The chemical problem at this site on peptide deformylase from Alphaproteobacteria was a mixed surface: greasy side chains sat among lysines and an arginine, so covering the former meant accommodating the charges of the latter. All structures and binding effects here were computed, and none was tested experimentally.

Target: MTPLPLIYGPDPIFSQIALPVTSFDTDLATLTQRMIATLYQEQAVGLGANMVGSLQRIIVIDLQDNGNRTPQIFINPKITGKSAETQCFEEGSVCFPGISAEITRAKSLTLTYQDIRGQILTLEADGYLATVIQHELDYLDGVIFLDHLSTIKRKMLLRKTQKFQKQQGRA

Starting minibinder: SDEALDDFKNVDFDELAEVIEELSDLIGQKELVAVVNRFAGLDGSDPKVTKKLFREMAKVFKKHGNEKDAAYYMKAAA

Predicted starting complex, target first:
Amino acid sequence: MTPLPLIYGPDPIFSQIALPVTSFDTDLATLTQRMIATLYQEQAVGLGANMVGSLQRIIVIDLQDNGNRTPQIFINPKITGKSAETQCFEEGSVCFPGISAEITRAKSLTLTYQDIRGQILTLEADGYLATVIQHELDYLDGVIFLDHLSTIKRKMLLRKTQKFQKQQGRA
Amino acid sequence: SDEALDDFKNVDFDELAEVIEELSDLIGQKELVAVVNRFAGLDGSDPKVTKKLFREMAKVFKKHGNEKDAAYYMKAAA
Repeated sequence: MTPLPLIYGPDPIFSQIALPVTSFDTDLATLTQRMIATLYQEQAVGLGANMVGSLQRIIVIDLQDNGNRTPQIFINPKITGKSAETQCFEEGSVCFPGISAEITRAKSLTLTYQDIRGQILTLEADGYLATVIQHELDYLDGVIFLDHLSTIKRKMLLRKTQKFQKQQGRA
Repeated sequence: SDEALDDFKNVDFDELAEVIEELSDLIGQKELVAVVNRFAGLDGSDPKVTKKLFREMAKVFKKHGNEKDAAYYMKAAA
């Protein structure tokens, strides 16, 4: 399936809220397969639909443990529970290249979501998977990982990723 | 700089002033720039220097009711 072009930040789409999926049809199936292809092309572990220009509540995740490809599709995902205990990971995004930051998030969570057929499922996640889910769900709500930082730190990192993108010939 | 390093442990005062100047909606912006400019030419890797800067920045944030950023810089100065 042909990958989709990424949207690079800063961009207005990253402040917009994605809408629920209501039709579980062939267009949805095509979009999710193209998102998975984009995830692998960009060497990402997670991708929200807004990162490829679609304001729909869709996330694809593949941590690629041991080099294995096991893509997961989450449609209309909602966190229904979070642990009080937290964890810290160095986070980055393919949409904001050349930067990363330490972000604190819940250590574990309960997620409800739909599969490609619209069947409602529940997942309990912890560790790195929980961090990736929270990162991608934030994107669907118009929140990027830099929004967890101080105003000055966020601006410094935005300058850095814009400089990196210019050096890569994207600006 | 190494991504594993905390930027506030190795501060470039000229770049920090430029970043603050670009935040045109930041309340207390001109006071913060003035504070940072007083540290120009000092050693931005010296913890005594950077902690003093962060305490002064926290005072400006607190003066202007920005409790989140004031707390951030008080913690960085600890």

Each candidate was built on the incumbent, the best design up to that point. Residues numbered above 78 are the target's, and lower ones are the binder's unless stated otherwise.

## Candidate 1: E3R

E3R replaced a loop glutamate that had no steady target contact. The variant's affinity probably sank far below the incumbent's. No reliable binding pose emerged, possibly because the lysine-rich target surface repelled the added positive charge.

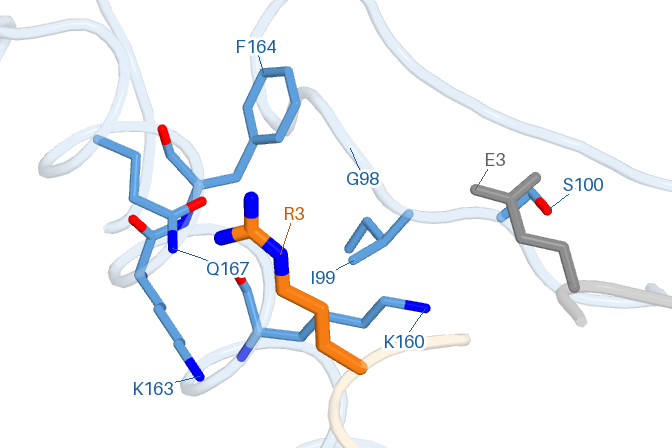
E3R laid onto the earlier pose near target Gly98, Lys160 and Lys163, with the old side chain gray, the new one orange and target residues blue. Each close-up shows one of several predicted models, with close polar atoms joined by dashes; the text follows the consensus of the predictions, so the two can differ.

## Candidate 2: E18A+I20L

E18A+I20L altered the first helix, where Glu18 formed a salt bridge with Arg159 and Ile20 rested against Ile152. The predicted verdict was destabilizing for binding. Leu20 still met Ile152, but Ala18 hardly reached Arg159, and Asp69 lost its hydrogen bond to Thr151. Either polar loss could have mattered.

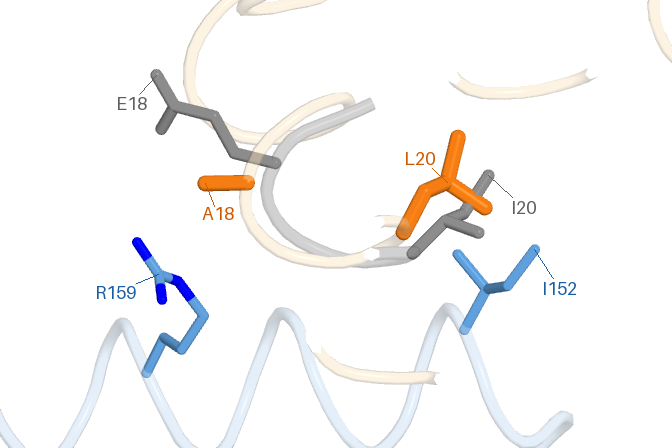
E18A+I20L with target Ile152 and Arg159.

## Candidate 3: A40K

A40K changed a loop alanine with no lasting hold on the target. With it introduced, predicted affinity rose, making this the incumbent. Lys40 made no steady contact either, although Leu26 now leaned on Thr151. Any benefit was presumably indirect.

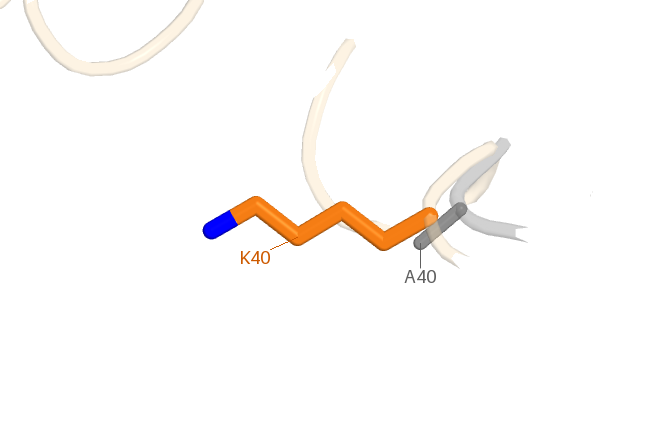
A40K, with no target residue close enough to draw.

## Candidate 4: F8N+V19T+E22S

Before F8N+V19T+E22S, Phe8 lay against Met156, Val19 touched Lys155, Met156 and Arg159, and Glu22 formed salt bridges with Lys155 and Arg159. Following these changes, the target was expected to be bound better, and all three were carried forward.

The pose shifted. Asn8 hydrogen-bonded to Lys153, Thr19 nestled against Ile152, Lys155 and Met156, and Ser22 only grazed its former partners. Glu3 reached Gly98, while Ala4 paired its backbone with Gly98 and Ser100. This strand pairing may have outweighed the lost contacts, which included the Asp7 salt bridge to Lys153, but no single change could be credited.

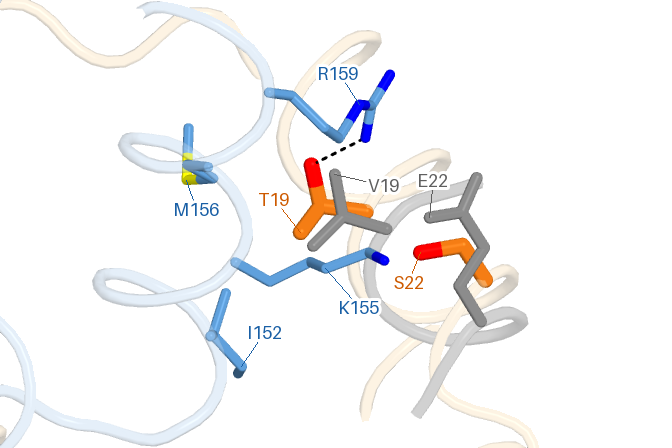
V19T+E22S with target Ile152, Lys155, Met156 and Arg159.

## Candidate 5: N8Y+F61D+Y72H

N8Y+F61D+Y72H replaced Asn8, bonded to Lys153, Phe61, against Ile152, and Tyr72, across Leu149, Ser150 and Lys153. Affinity probably dropped well below the incumbent's.

His72 hydrogen-bonded to the His148 backbone, but Tyr8 made only glancing contact and Asp61 none that lasted. The pose moved and Ala4 lost its pairing. Putting a carboxylate where a ring had covered greasy Ile152 was one plausible cost.

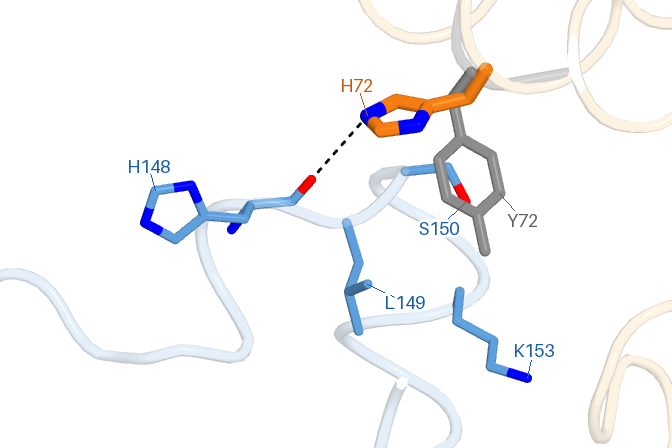
Y72H with target His148, Leu149, Ser150 and Lys153.

## Candidate 6: D12N+T19L+Y72V

In D12N+T19L+Y72V, Asp12 had no steady partner, whereas Thr19 and Tyr72 both sat against the target helix region, at Ile152 and Ser150 among others. The modelled verdict was strongly destabilizing. No dependable pose was found. Leucine may have crowded position 19, and valine could hardly have covered the same surface as tyrosine.

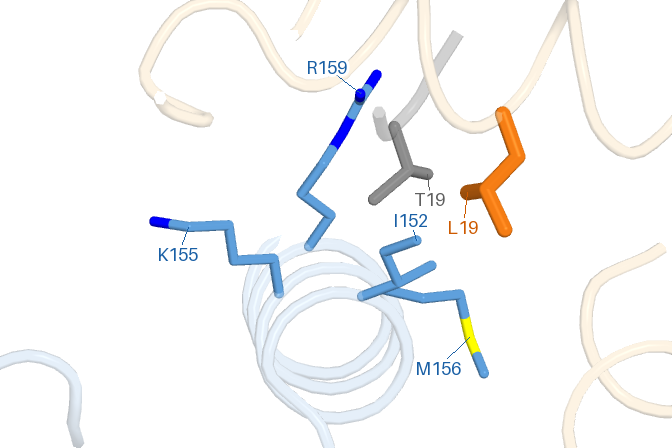
T19L with target Ile152, Lys155, Met156 and Arg159.

## Candidate 7: D6S+E18M+L23R

D6S+E18M+L23R removed Asp6, which paired with the Ser100 backbone and formed a salt bridge with Lys153, and Leu23, which covered Thr151, Ile152 and Lys155. Glu18 by then only brushed Arg159. With these changes introduced, computed affinity fell sharply. The complex could not be placed with confidence. Losing two acids and adding an arginine likely suited this positive surface poorly.

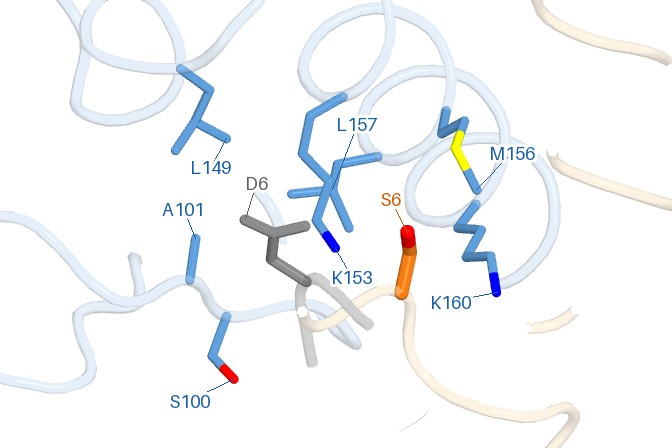
D6S with target Ser100, Ala101, Lys153 and Leu157.

## Candidate 8: A4S+N8L

A4S+N8L changed Ala4, paired with Gly98 and Ser100 and touching Lys160, along with Asn8, bonded to Lys153. Much weaker binding than the incumbent's was predicted to follow. In a shifted pose, Ser4 merely skimmed Lys153, Leu8 found no steady partner, and Asp6 lost its Ser100 pairing. Leucine could not accept the lysine's hydrogen bond, which may have helped unseat the strand.

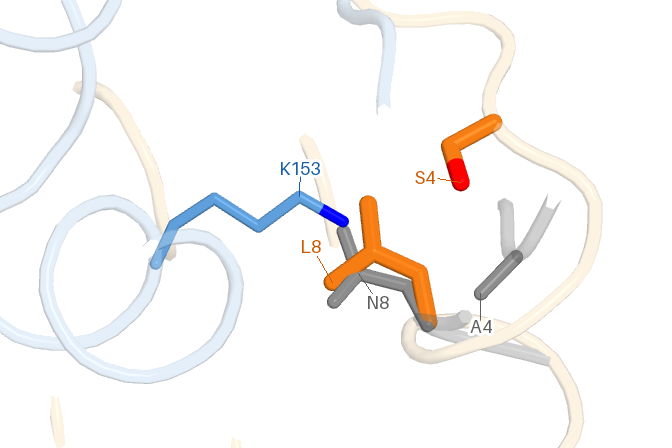
A4S+N8L near target Lys153, with the old binder laid onto the new pose.

## Candidate 9: E3N+A4S

E3N+A4S combined the same change to the paired Ala4 with replacement of Glu3, which lay against Gly98 and Ile99. Affinity probably stayed about level, and the incumbent remained. Both new residues touched the target only lightly, so the backbone bonds at position 4 appeared dispensable here. That pointed toward N8L as the likelier problem in the previous candidate.

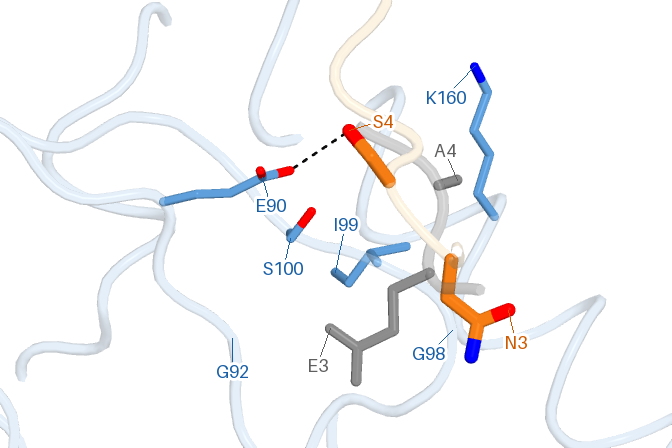
E3N+A4S with target Glu90, Gly98, Ile99, Ser100 and Lys160.

## Candidate 10: T50I+F54Y

T50I+F54Y altered two residues of the third helix, neither in steady contact with the target. The predicted verdict was stabilizing, and this became the incumbent.

Ile50 stayed off the interface, while Tyr54 hydrogen-bonded to Lys153. Asp6 added backbone pairing with Glu102 and contact with Leu157, and Asp7 met Glu102. The added hydroxyl offered a natural explanation, though the two changes were never separated.

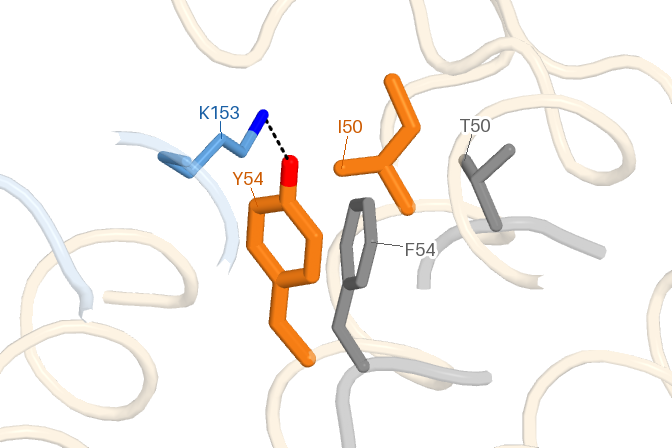
T50I+F54Y with target Lys153.

## Candidate 11: D6Y+I20V+S22W

D6Y+I20V+S22W replaced Asp6, now paired with Ser100 and Glu102 and still bridging to Lys153, together with Ile20 on Ile152 and the scarcely engaged Ser22. With these introduced, modelled affinity fell steeply.

Val20 kept Ile152 and Trp22 lay on Arg159. Tyr6 touched Lys153 and Met156, but the salt bridge and the strand pairing at positions 4 and 6 vanished. The new aromatic contacts apparently could not compensate.

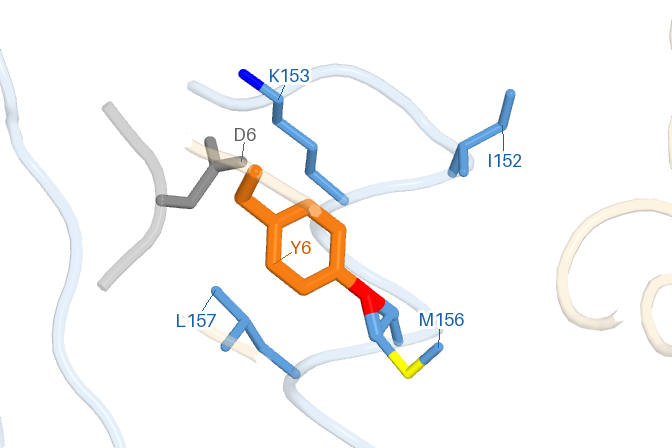
D6Y with target Ile152, Lys153, Met156 and Leu157, with the old binder laid onto the new pose.

## Candidate 12: A4R+T19V

A4R+T19V changed the paired Ala4 beside Lys160 and restored valine where Thr19 met Ile152, Lys155 and Met156. Afterward, the target was expected to be bound less well. Val19 traded Ile152 for Arg159, Arg4 had no steady contact, and Leu5 and Asp6 lost their hold on Ser100. Arginine's bulk and charge near Lys160 may have dislodged the strand.

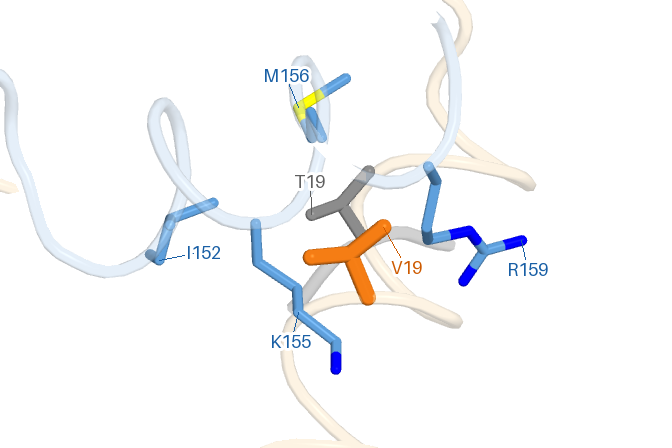
T19V with target Ile152, Lys155, Met156 and Arg159.

## Candidate 13: E15M+E18S

E15M+E18S removed Glu15, which touched Met156 and formed a salt bridge with Lys160, and Glu18, at the fringe of Arg159. Affinity probably ended far below the incumbent's. Met15 rested on Met156 and Lys160 but could not form an ion pair, and Ser18 remained peripheral. The missing negative charge was the likely cause.

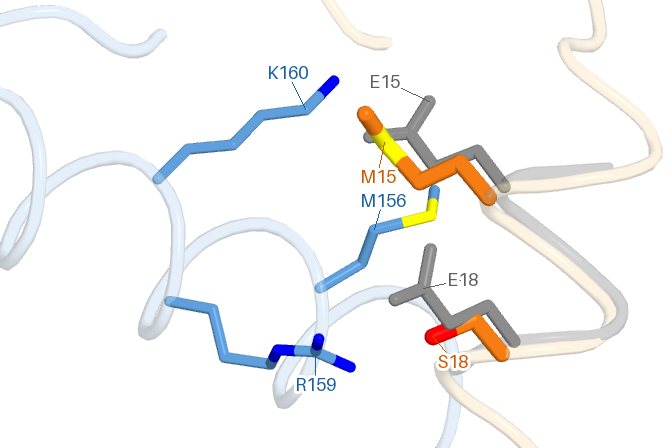
E15M+E18S with target Met156, Arg159 and Lys160.

## Candidate 14: E3K+I20V+Y73R

E3K+I20V+Y73R replaced Glu3, lightly touching Gly98 and Phe164, Ile20 on Ile152, and Tyr73, hydrogen-bonded to Ser150. The computed verdict was heavily destabilizing. The binder adopted a different pose, with Lys3 grazing target Gly53, Val20 grazing target Ile17, and Arg73 unengaged. As with E3R, added positive charge may have disfavored the original site.

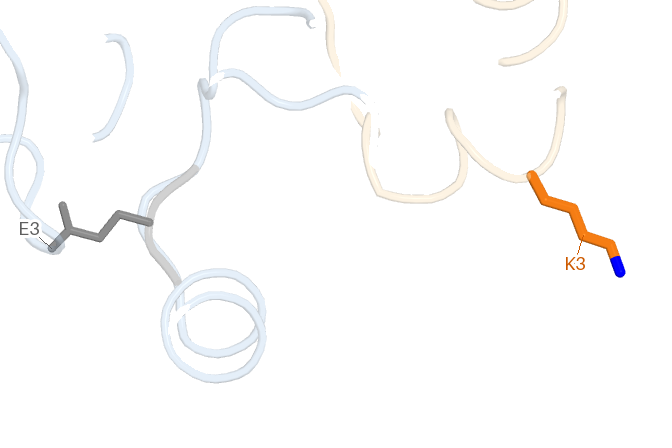
E3K with the old binder laid onto the new pose and no target residue close enough to draw.

## Candidate 15: T19K

T19K changed only the threonine set against Ile152, Lys155 and Met156. With lysine introduced, predicted affinity fell a long way. No trustworthy pose remained. A long cation beside Lys155 and Arg159 probably fitted badly in both size and charge, consistent with the earlier suspicion that leucine was too large.

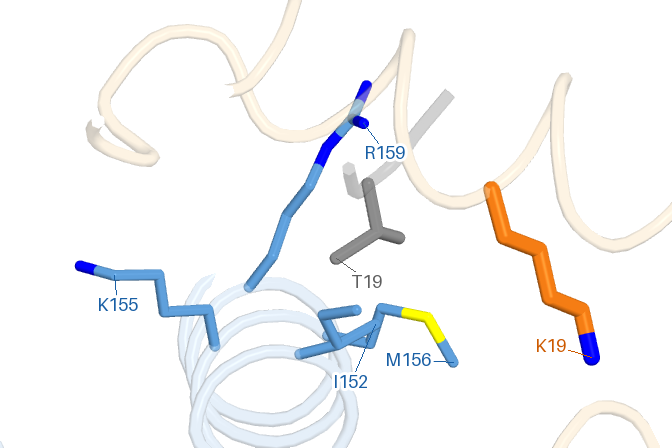
T19K with target Ile152, Lys155, Met156 and Arg159.

## Candidate 16: A4D+L23K+K75D

A4D+L23K+K75D altered the paired Ala4, Leu23 on Thr151, Ile152 and Lys155, and Lys75, which barely reached Thr104. Following these changes, the target was predicted to be bound far worse. Asp4 preserved alanine's contacts and Asp75 made no steady ones. Lys23 retained only Lys155, so exchanging hydrophobic cover for a like charge was the leading suspect.

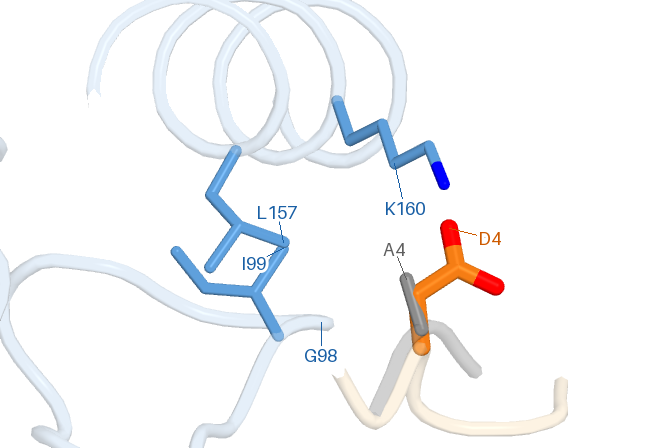
A4D with target Gly98, Ile99, Leu157 and Lys160.

## What the predictions favored

Candidate 10 was the overall best, carrying F8N+V19T+E22S+A40K+T50I+F54Y. It had a confidently modelled interface and was predicted to bind far better than the starting design.

Final minibinder: SDEALDDNKNVDFDELAETIESLSDLIGQKELVAVVNRFKGLDGSDPKVIKKLYREMAKVFKKHGNEKDAAYYMKAAA

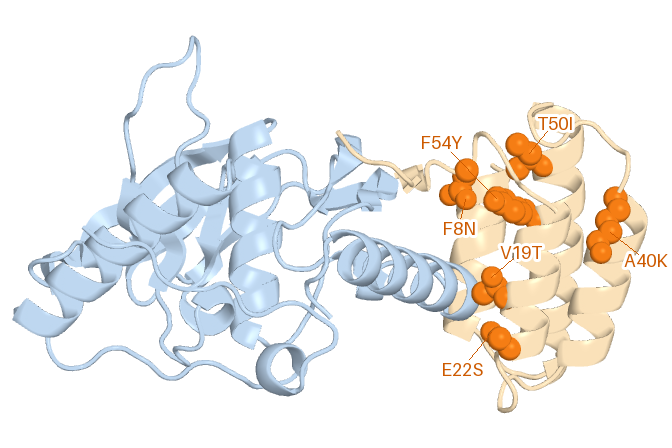
The final complex, with the target pale blue, the binder pale orange and side chains differing from the start as orange spheres.

The predictions favored hydrophobic cover for Ile152 from Ile20, Leu23, Leu26 and Phe61, with a compact side chain such as threonine at position 19. Around that patch they favored polar partners: Asp6, Asn8 and Tyr54 for Lys153, Glu15 for Lys160, and Asp69 for Thr151. Tyr72 and Tyr73 covered Ser150, while a short binder strand, notably at Asp6, paired with the target backbone at Ser100 and Glu102.

The changes to avoid, on these predictions, were positive charges at positions 3, 4, 19 and 23, bulk at 6, 8 and 19, loss of the acids at 6 and 15, and charged replacements for the residues covering Ile152. Only the penalties for E3R and T19K were isolated, and the rest were inferred from combined changes.